# Fitting an Antibody Fv to Ferredoxin: Substitutions at a Modelled Interface

The starting design was an antibody Fv, a heavy-chain and a light-chain variable domain, placed against ferredoxin, a small iron–sulfur protein that carries electrons. Everything here, structures and outcomes alike, was computed. Nobody made or tested these proteins, so every effect on binding is a prediction.

Target, ferredoxin: MADLSLKWKQNMHGKMFVDQSCIACDACVLAAPDNFKMDEDEGHAFVSKQPASAEEEAACKEAMDGCPVEAIGDFGEQEEA

Starting design, heavy and light chains: VH: QVQLQQSGPGLVKPSGTLSLTCAVSGASSSINVYDSWVRQSPGRGLEWIGGIWFIGNPYYSPSLKSRVTMSVDQPKNQFSLHLTSVTAADTAVYYCARWDRGREYWGQGTLVTVSS VL: DIQLTQSPSSLSVSVGDRVTITCRASQANIGMMAWYQQKPGKAPKLLLYAISKLQSGVPSRFSGSGSGTDFTLTISSLQPEDFATYYCQHWNRLSFFGGGTKVEIK

Residues are numbered sequentially along each chain as shown, not by an antibody scheme.

The modelled site mixed apolar surface with acidic side chains. On the heavy chain, W53 lay against the target's V69 and hydrogen-bonded to its backbone, Y59 hydrogen-bonded to the target's E70, and W99 reached I23 and C25. R101 rested against A24 and G43.

On the light chain, M32 and Y49 covered the target's C25, I51 met L30, and K53 formed a salt bridge with D26. W91 sat against I23 and P68, and N92 hydrogen-bonded to the backbone of D65. R93 did the most, pairing with E70 in a salt bridge while also hydrogen-bonding to the backbones of D65 and P68.

## Trial 1: heavy-chain Y59W with light-chain I30L, Y49M and R93N

Together these four substitutions were expected to hurt binding severely, so the working design stayed as it was. Y59 and R93 had both engaged the target's E70, I30 had touched E62, and Y49 had covered C25. The model gave no trustworthy placement for the variant, so its new contacts cannot be read. One plausible reason is that R93N removed the positive charge facing E70, but the four changes were never separated.

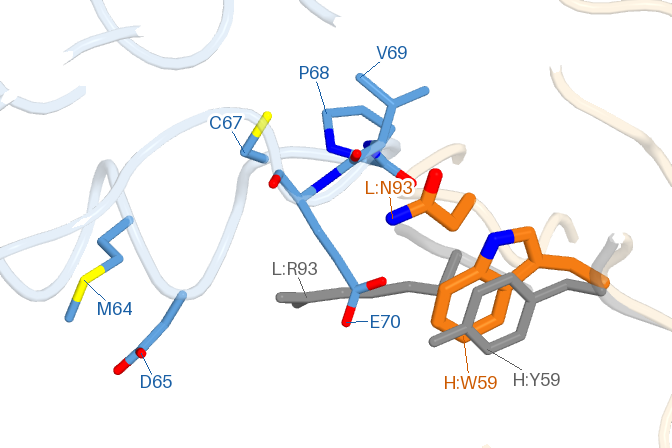
Light-chain R93N and heavy-chain Y59W near the target's D65, P68, V69 and E70, with old side chains in gray, new ones in orange and target residues in blue, the variant laid onto the earlier pose. Dashes in these pictures mark polar contacts in a single prediction; some don't hold up in repeat predictions, and the text doesn't count them.

## Trial 2: heavy-chain I31V with light-chain W91F

The modelled interface improved with this pair, and both substitutions were carried forward. In the light chain, W91 had rested against the target's I23 and P68; F91 kept only P68. Heavy-chain Y34 now met I23 instead. Position 31 of the heavy chain had no lasting contact before or after. Phenylalanine is smaller than tryptophan but still aromatic and apolar, which may suit the surface around P68, though the gain belongs to the pair.

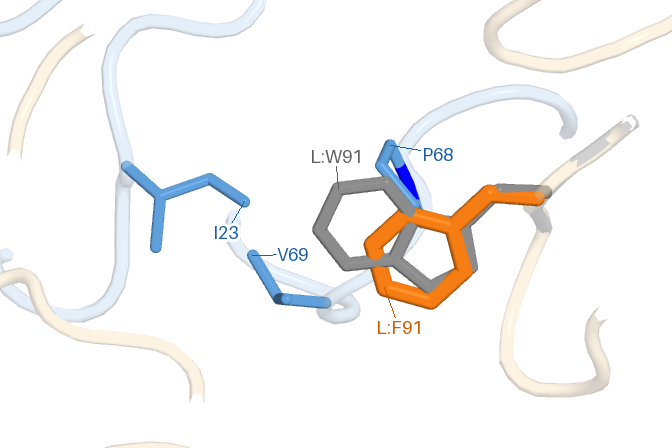
Light-chain W91F beside the target's I23, P68 and V69.

## Trial 3: heavy-chain N32V

This single substitution made the modelled interaction much weaker, and it was dropped. In the working design, the N32 side chain hydrogen-bonded to the backbone of the target's G43. V32 cannot form that bond, and the binder settled in a different pose, with V32 against A27, A31, E62 and G66. Replacing a polar side chain with an apolar one probably unsettled the original arrangement.

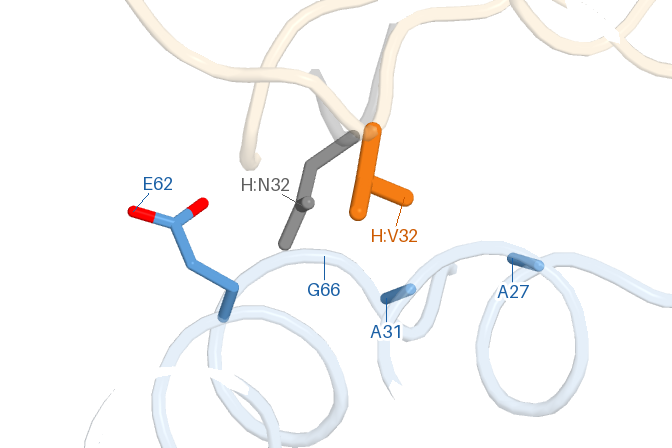
Heavy-chain N32V with the target's A27, A31, E62 and G66, the old binder laid onto the new pose.

## Trial 4: heavy-chain F54D, R101Q and G102K with light-chain M32V

The modelled interface deteriorated sharply under this set, and the working design was kept. Some new contacts looked attractive: K102 formed a salt bridge with the target's E40, and Q101 hydrogen-bonded to the backbone of G43. D54 bonded to S21 through its side chain, where F54 had used its backbone. Against that, Q101 no longer touched A24, V32 met A27 rather than C25, and light-chain Y49 also left C25. The contacts do not show which change did the damage, only that an added salt bridge did not rescue the set.

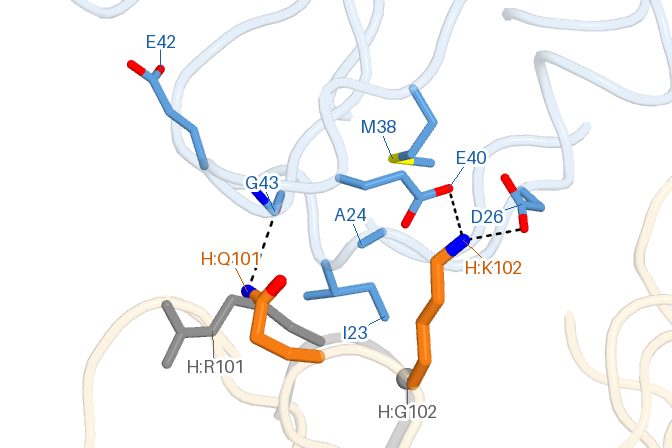
Heavy-chain R101Q and G102K near the target's A24, E40 and G43.

## Trial 5: light-chain F91G

Cutting F91 back to glycine was expected to hurt binding greatly, and the substitution was rejected. F91 had lain against the target's P68. Glycine has no side chain to fill that space, and the model no longer placed the complex reliably. Because nothing else changed, this trial isolates the position: the predicted interface appears to depend on a side chain here.

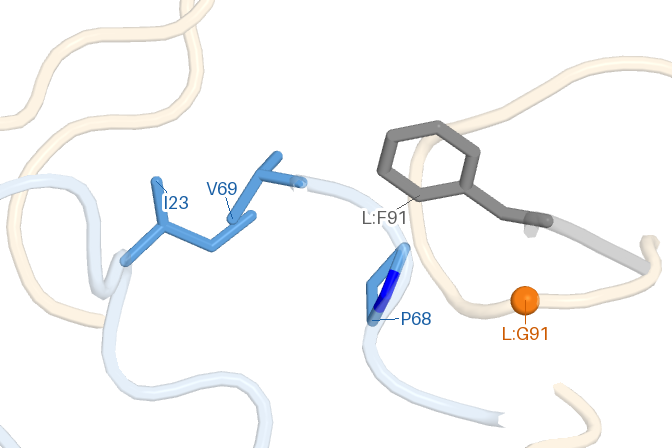
Light-chain F91G near the target's I23, P68 and V69, the variant laid onto the earlier pose.

## Trial 6: light-chain G31Q, M32V, A50M and N92T

These four substitutions left the modelled interaction far weaker, and none was kept. Before the change, M32 covered the target's C25, A50 rested on D26, and N92 hydrogen-bonded to the backbone of D65 while lying against G66. G31 only grazed G66. The variant had no dependable pose, so its contacts cannot be compared. Larger side chains at 31 and 50 may have crowded the surface, but the trial cannot separate that from the other two changes.

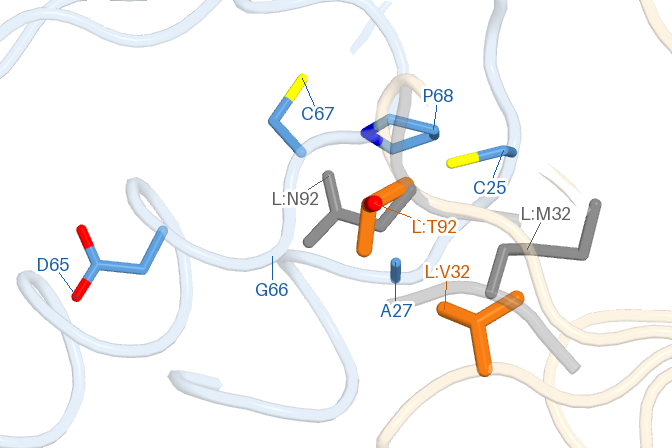
Light-chain N92T and M32V near the target's C25, A27, D65 and G66, the variant laid onto the earlier pose.

## Trial 7: light-chain K53L

On its own, this substitution was predicted to weaken binding by a wide margin, and K53 stayed. The lysine had rested against the target's D26. L53 still touched D26 and added L30, yet light-chain A50, I51 and N92 lost their contacts with D26, L30 and G66. A likely reason is charge: lysine's positive charge suits an acidic neighbor, while leucine offers it nothing polar.

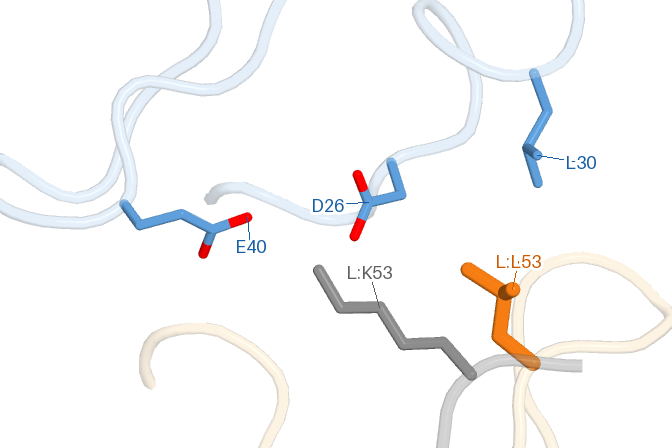
Light-chain K53L near the target's D26, L30 and E40.

## Trial 8: heavy-chain N32G

Here the modelled interface improved, and G32 joined the working design. N32 gave up its hydrogen bond to the backbone of the target's G43, and G32 made only slight contact with C22 and I23. Its neighbors did more: heavy-chain V31 now lay against W8 and Q20, and W53 reached S21. Light-chain I30 let go of D65. Glycine's small size may have left room for these apolar contacts, which seem to have outweighed the lost bond.

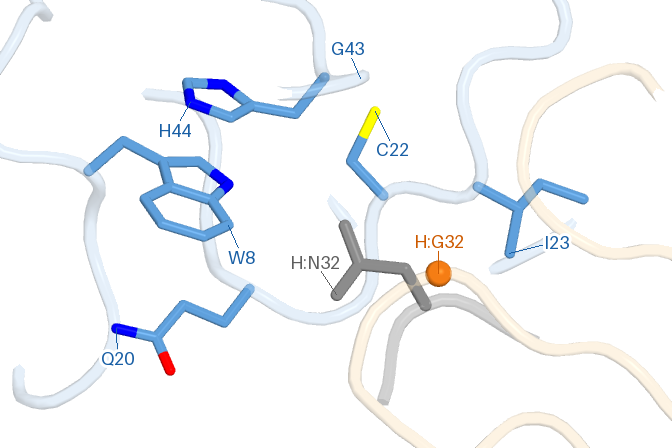
Heavy-chain N32G near the target's W8, Q20, C22, I23 and G43.

## Trial 9: light-chain F91Y

Adding a single hydroxyl group was expected to hurt binding badly, and F91 was retained. Y91 still rested against the target's P68, as F91 had, but light-chain M32 lost its contact with C25. The hydroxyl may be poorly suited to this apolar spot. Even so, the listed contacts changed too little to account for so large a predicted loss.

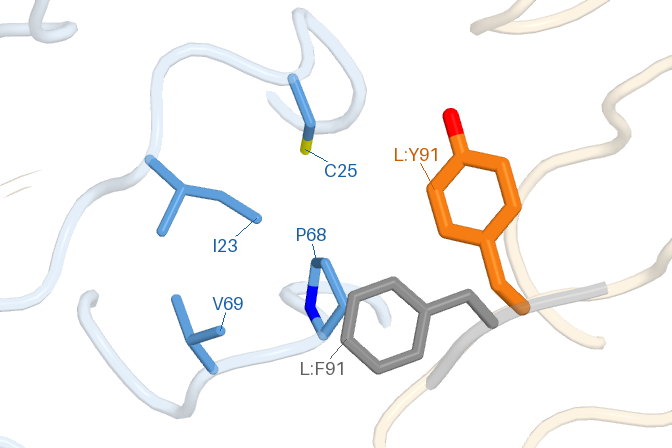
Light-chain F91Y near the target's I23, C25, P68 and V69.

## Trial 10: heavy-chain W53L and R103P with light-chain M33F and L94D

The modelled interaction became stronger, and all four substitutions were carried forward. W53 had touched the target's S21 and V69 and hydrogen-bonded to the V69 backbone. L53 kept both contacts but not the bond. Heavy-chain Y59 made up for it, bonding to the V69 backbone and resting against V69. Light-chain A50 left D26, and K53 lost a salt bridge with E40. Positions 103, 33 and 94 had no lasting target contact before or after, so their share of the gain is unknown.

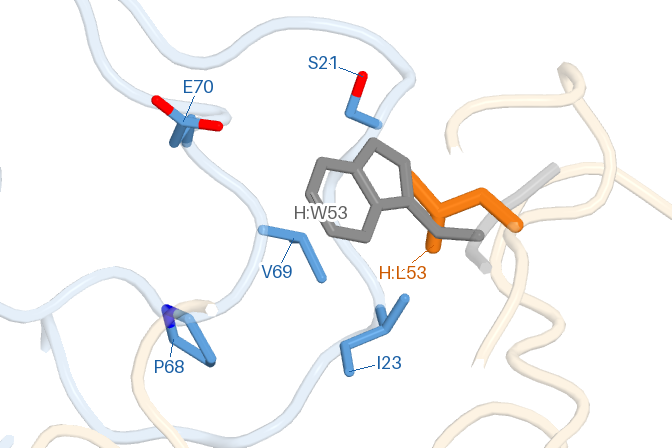
Heavy-chain W53L near the target's S21, V69 and E70.

## Trial 11: heavy-chain R101K

This substitution left the modelled interface about as good as before, so the working design did not change. K101 rested against the target's A24 and G43, just as R101 had. Both side chains are long and positively charged, which probably explains why the exchange was neutral.

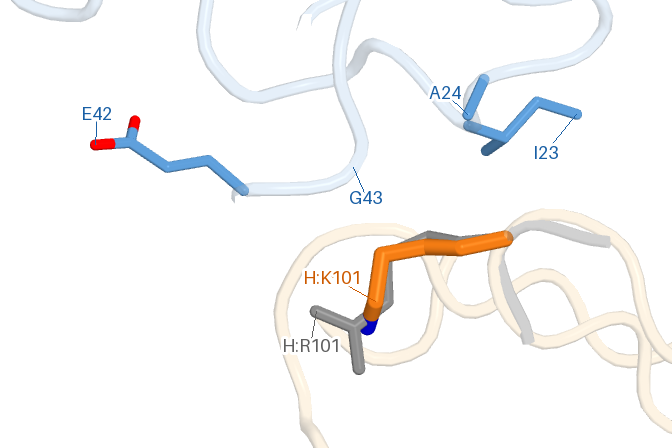
Heavy-chain R101K near the target's A24, E42 and G43.

## Trial 12: heavy-chain I55T

Predicted binding was essentially unchanged, and I55 was kept. I55 had lain against the target's S21, a contact the smaller, more polar T55 did not hold. Elsewhere, light-chain A50 regained D26 while F91 lost V69. The S21 contact at this position therefore seems to contribute little.

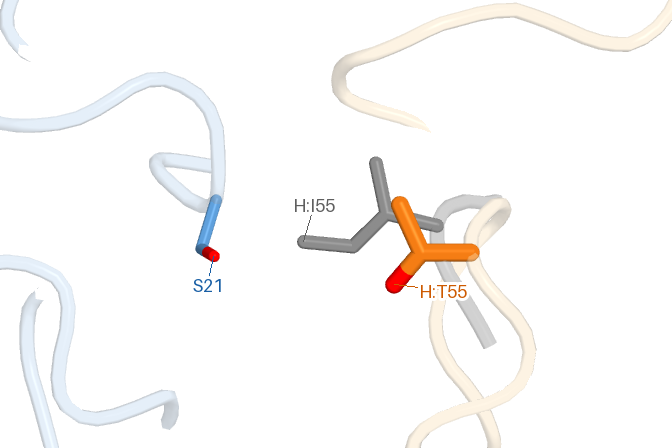
Heavy-chain I55T beside the target's S21.

## Trial 13: heavy-chain G32E and Y59R with light-chain F91Q and R93V

The modelled interface deteriorated with these four substitutions, and they were set aside. R59 did well by itself, keeping V69 and exchanging the tyrosine's hydrogen bond to the target's E70 for a salt bridge. V93, however, touched only E70, giving up the old arginine's salt bridge and its hydrogen bonds to the backbones of D65 and P68. Q91 kept P68 but lost V69, and heavy-chain V31 left W8 and Q20. Losing the charge and polarity of R93 is a reasonable partial explanation, though the changes came together.

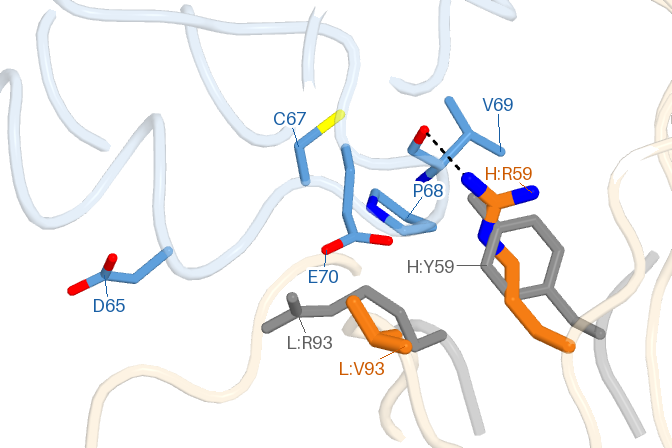
Light-chain R93V and heavy-chain Y59R near the target's D65, P68, V69 and E70.

## Trial 14: light-chain A50K

A lysine at this position was expected to hurt, and A50 remained. A50 had only brushed the target's C25, D26 and L30, whereas K50 lay against C25 and D26 and formed a salt bridge with D26. But light-chain K53 lost its own salt bridge with D26, and I51 lost L30. The two lysines probably competed for one acidic partner, so the new charge replaced a contact rather than adding one.

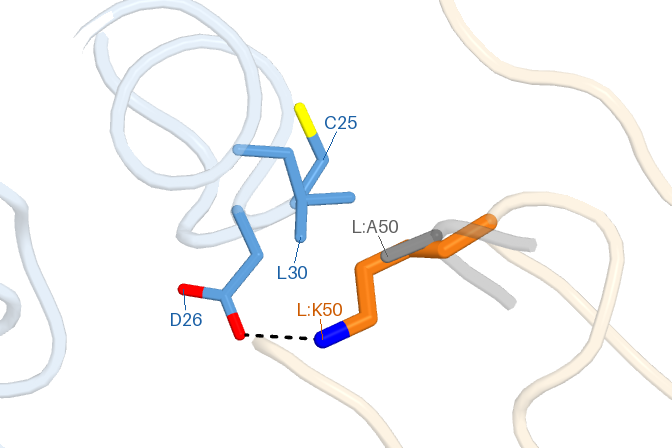
Light-chain A50K near the target's C25, D26 and L30.

## Trial 15: heavy-chain G32S, L53F, Y59V and R101S

This heavy-chain set made the modelled interaction much weaker, and it was discarded. Y59 had bonded to the target's E70 and to the backbone of V69; V59 made no lasting contact. F53 kept V69 but lost S21, and S101 only skimmed the surface that R101 had covered. V31 also left W8 and Q20, and W99 left C25. Valine cannot supply the hydrogen bonds tyrosine made, a likely part of the loss, but no single change can be blamed.

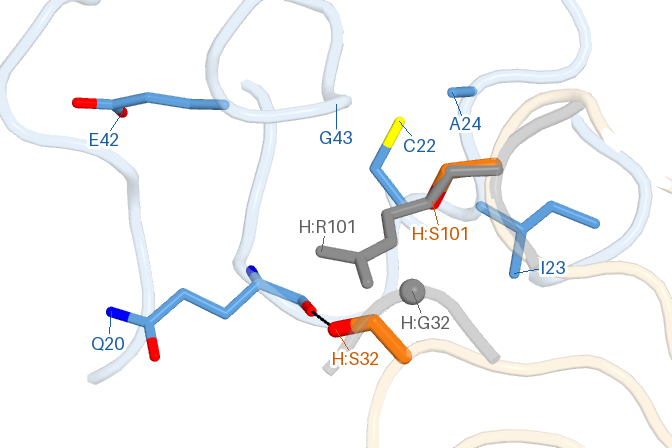
Heavy-chain R101S and G32S near the target's Q20, C22, I23, A24 and G43.

## Trial 16: heavy-chain G32D, L53V and N57W with light-chain N29D

Predicted binding fell steeply with this combination, and the working design stood. V53 preserved the contacts with the target's S21 and V69, and W57 gained a hydrogen bond to the backbone of M1. The pose shifted, though, and heavy-chain V31 again lost W8 and Q20, while W99 lost C25. D32 made only passing contact. The large tryptophan may have helped push the binder out of place, but the contacts do not settle which substitution was responsible.

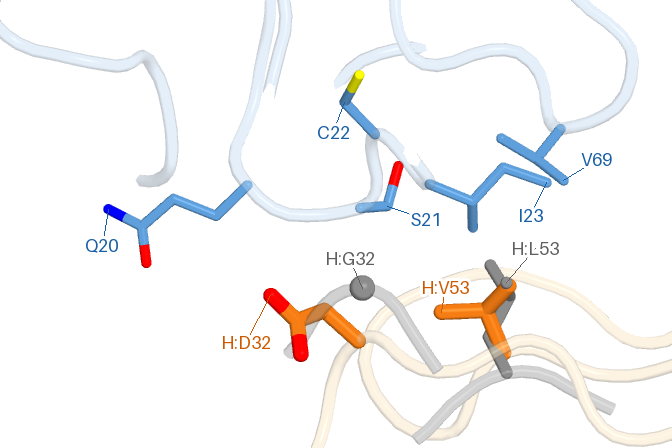
Heavy-chain L53V and G32D near the target's Q20, S21, C22, I23 and V69.

## Trial 17: light-chain G31S with A50V

The pair made no real difference to the modelled interface and was not adopted. S31 gained a hydrogen bond to the backbone of the target's G66, and V50 rested against A27 and L30. In exchange, light-chain I51 lost L30 and F91 lost V69, while M32 added P68. Gains and losses seem to have roughly balanced.

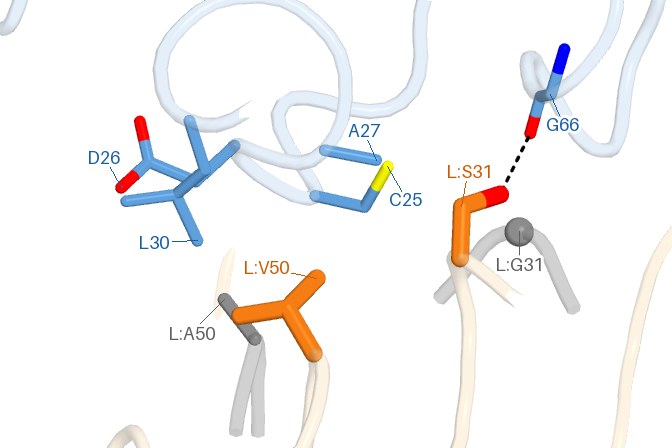
Light-chain A50V and G31S near the target's D26, A27, L30 and G66.

## Trial 18: heavy-chain R101F with light-chain Y49K, K53Y and F91I

These substitutions were expected to hurt binding severely, and all were rejected. F101 still covered the target's A24 and G43 and added E40. K49 took up a salt bridge with D26 but no longer covered C25, and Y53 touched D26 without the salt bridge K53 had made. I91 kept P68 and lost V69. Moving the positive charge from 53 to 49 did not preserve the predicted interface, though the other two changes may share the blame.

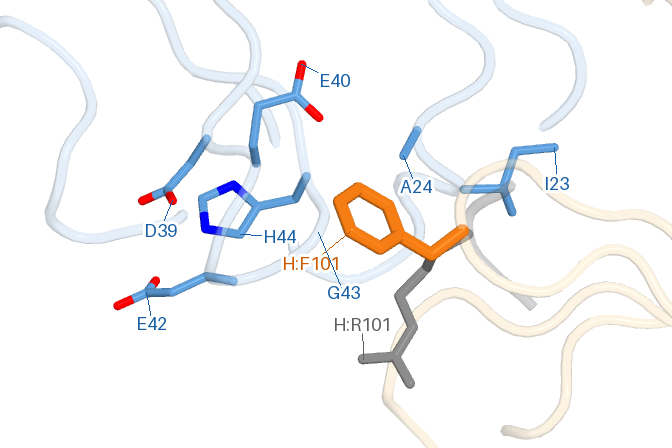
Heavy-chain R101F near the target's A24, E40 and G43.

## The final design

The best design overall was the working design that emerged from trial 10. It combined heavy-chain I31V, N32G, W53L and R103P with light-chain W91F, M33F and L94D, and its modelled interface was far better than that of the starting design.

Final design, heavy and light chains: VH: QVQLQQSGPGLVKPSGTLSLTCAVSGASSSVGVYDSWVRQSPGRGLEWIGGILFIGNPYYSPSLKSRVTMSVDQPKNQFSLHLTSVTAADTAVYYCARWDRGPEYWGQGTLVTVSS VL: DIQLTQSPSSLSVSVGDRVTITCRASQANIGMFAWYQQKPGKAPKLLLYAISKLQSGVPSRFSGSGSGTDFTLTISSLQPEDFATYYCQHFNRDSFFGGGTKVEIK

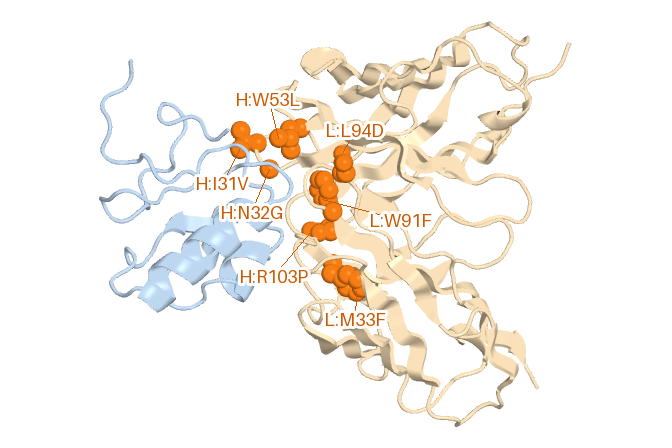
The whole final complex, with the target in pale blue, the binder in pale orange and the side chains that differ from the start as orange spheres.

## What this target wants from a binder

The clearest lesson concerned light-chain position 91, beside the target's P68 and V69. The predictions favored phenylalanine: glycine and tyrosine each failed alone, and glutamine and isoleucine appeared only in losing sets. An aromatic side chain without a hydroxyl fits all of these results.

Light-chain K53 also mattered. Leucine failed there alone, which supports a positive charge facing the target's D26. A second lysine at position 50 was unhelpful, so that site is better left small and uncharged; valine was tolerated alongside G31S.

On the heavy chain, glycine was favored at position 32. Valine failed in place of asparagine, and serine, aspartate and glutamate appeared only in losing combinations. Position 101 accepted arginine or lysine equally, while glutamine, serine and phenylalanine occurred only in failing sets. Position 55 was tolerant, and leucine at 53 came with a gain that three other substitutions shared.

Heavy-chain Y59 and light-chain R93 are worth keeping for their polar contacts with the target's E70 and nearby backbone, but with less certainty, since their replacements were always tested in company. The same caution covers light-chain M32 and Y49 over C25. Heavy-chain W99, which reached I23 and C25, was never varied.

Overall, the predictions favored apolar side chains over I23, C25, P68 and V69, and positive charges facing D26 and E70. They advised against removing those charges, or adding new ones that compete for the same acid. A new hydrogen bond or salt bridge was no guarantee of a better design when established contacts were lost in exchange.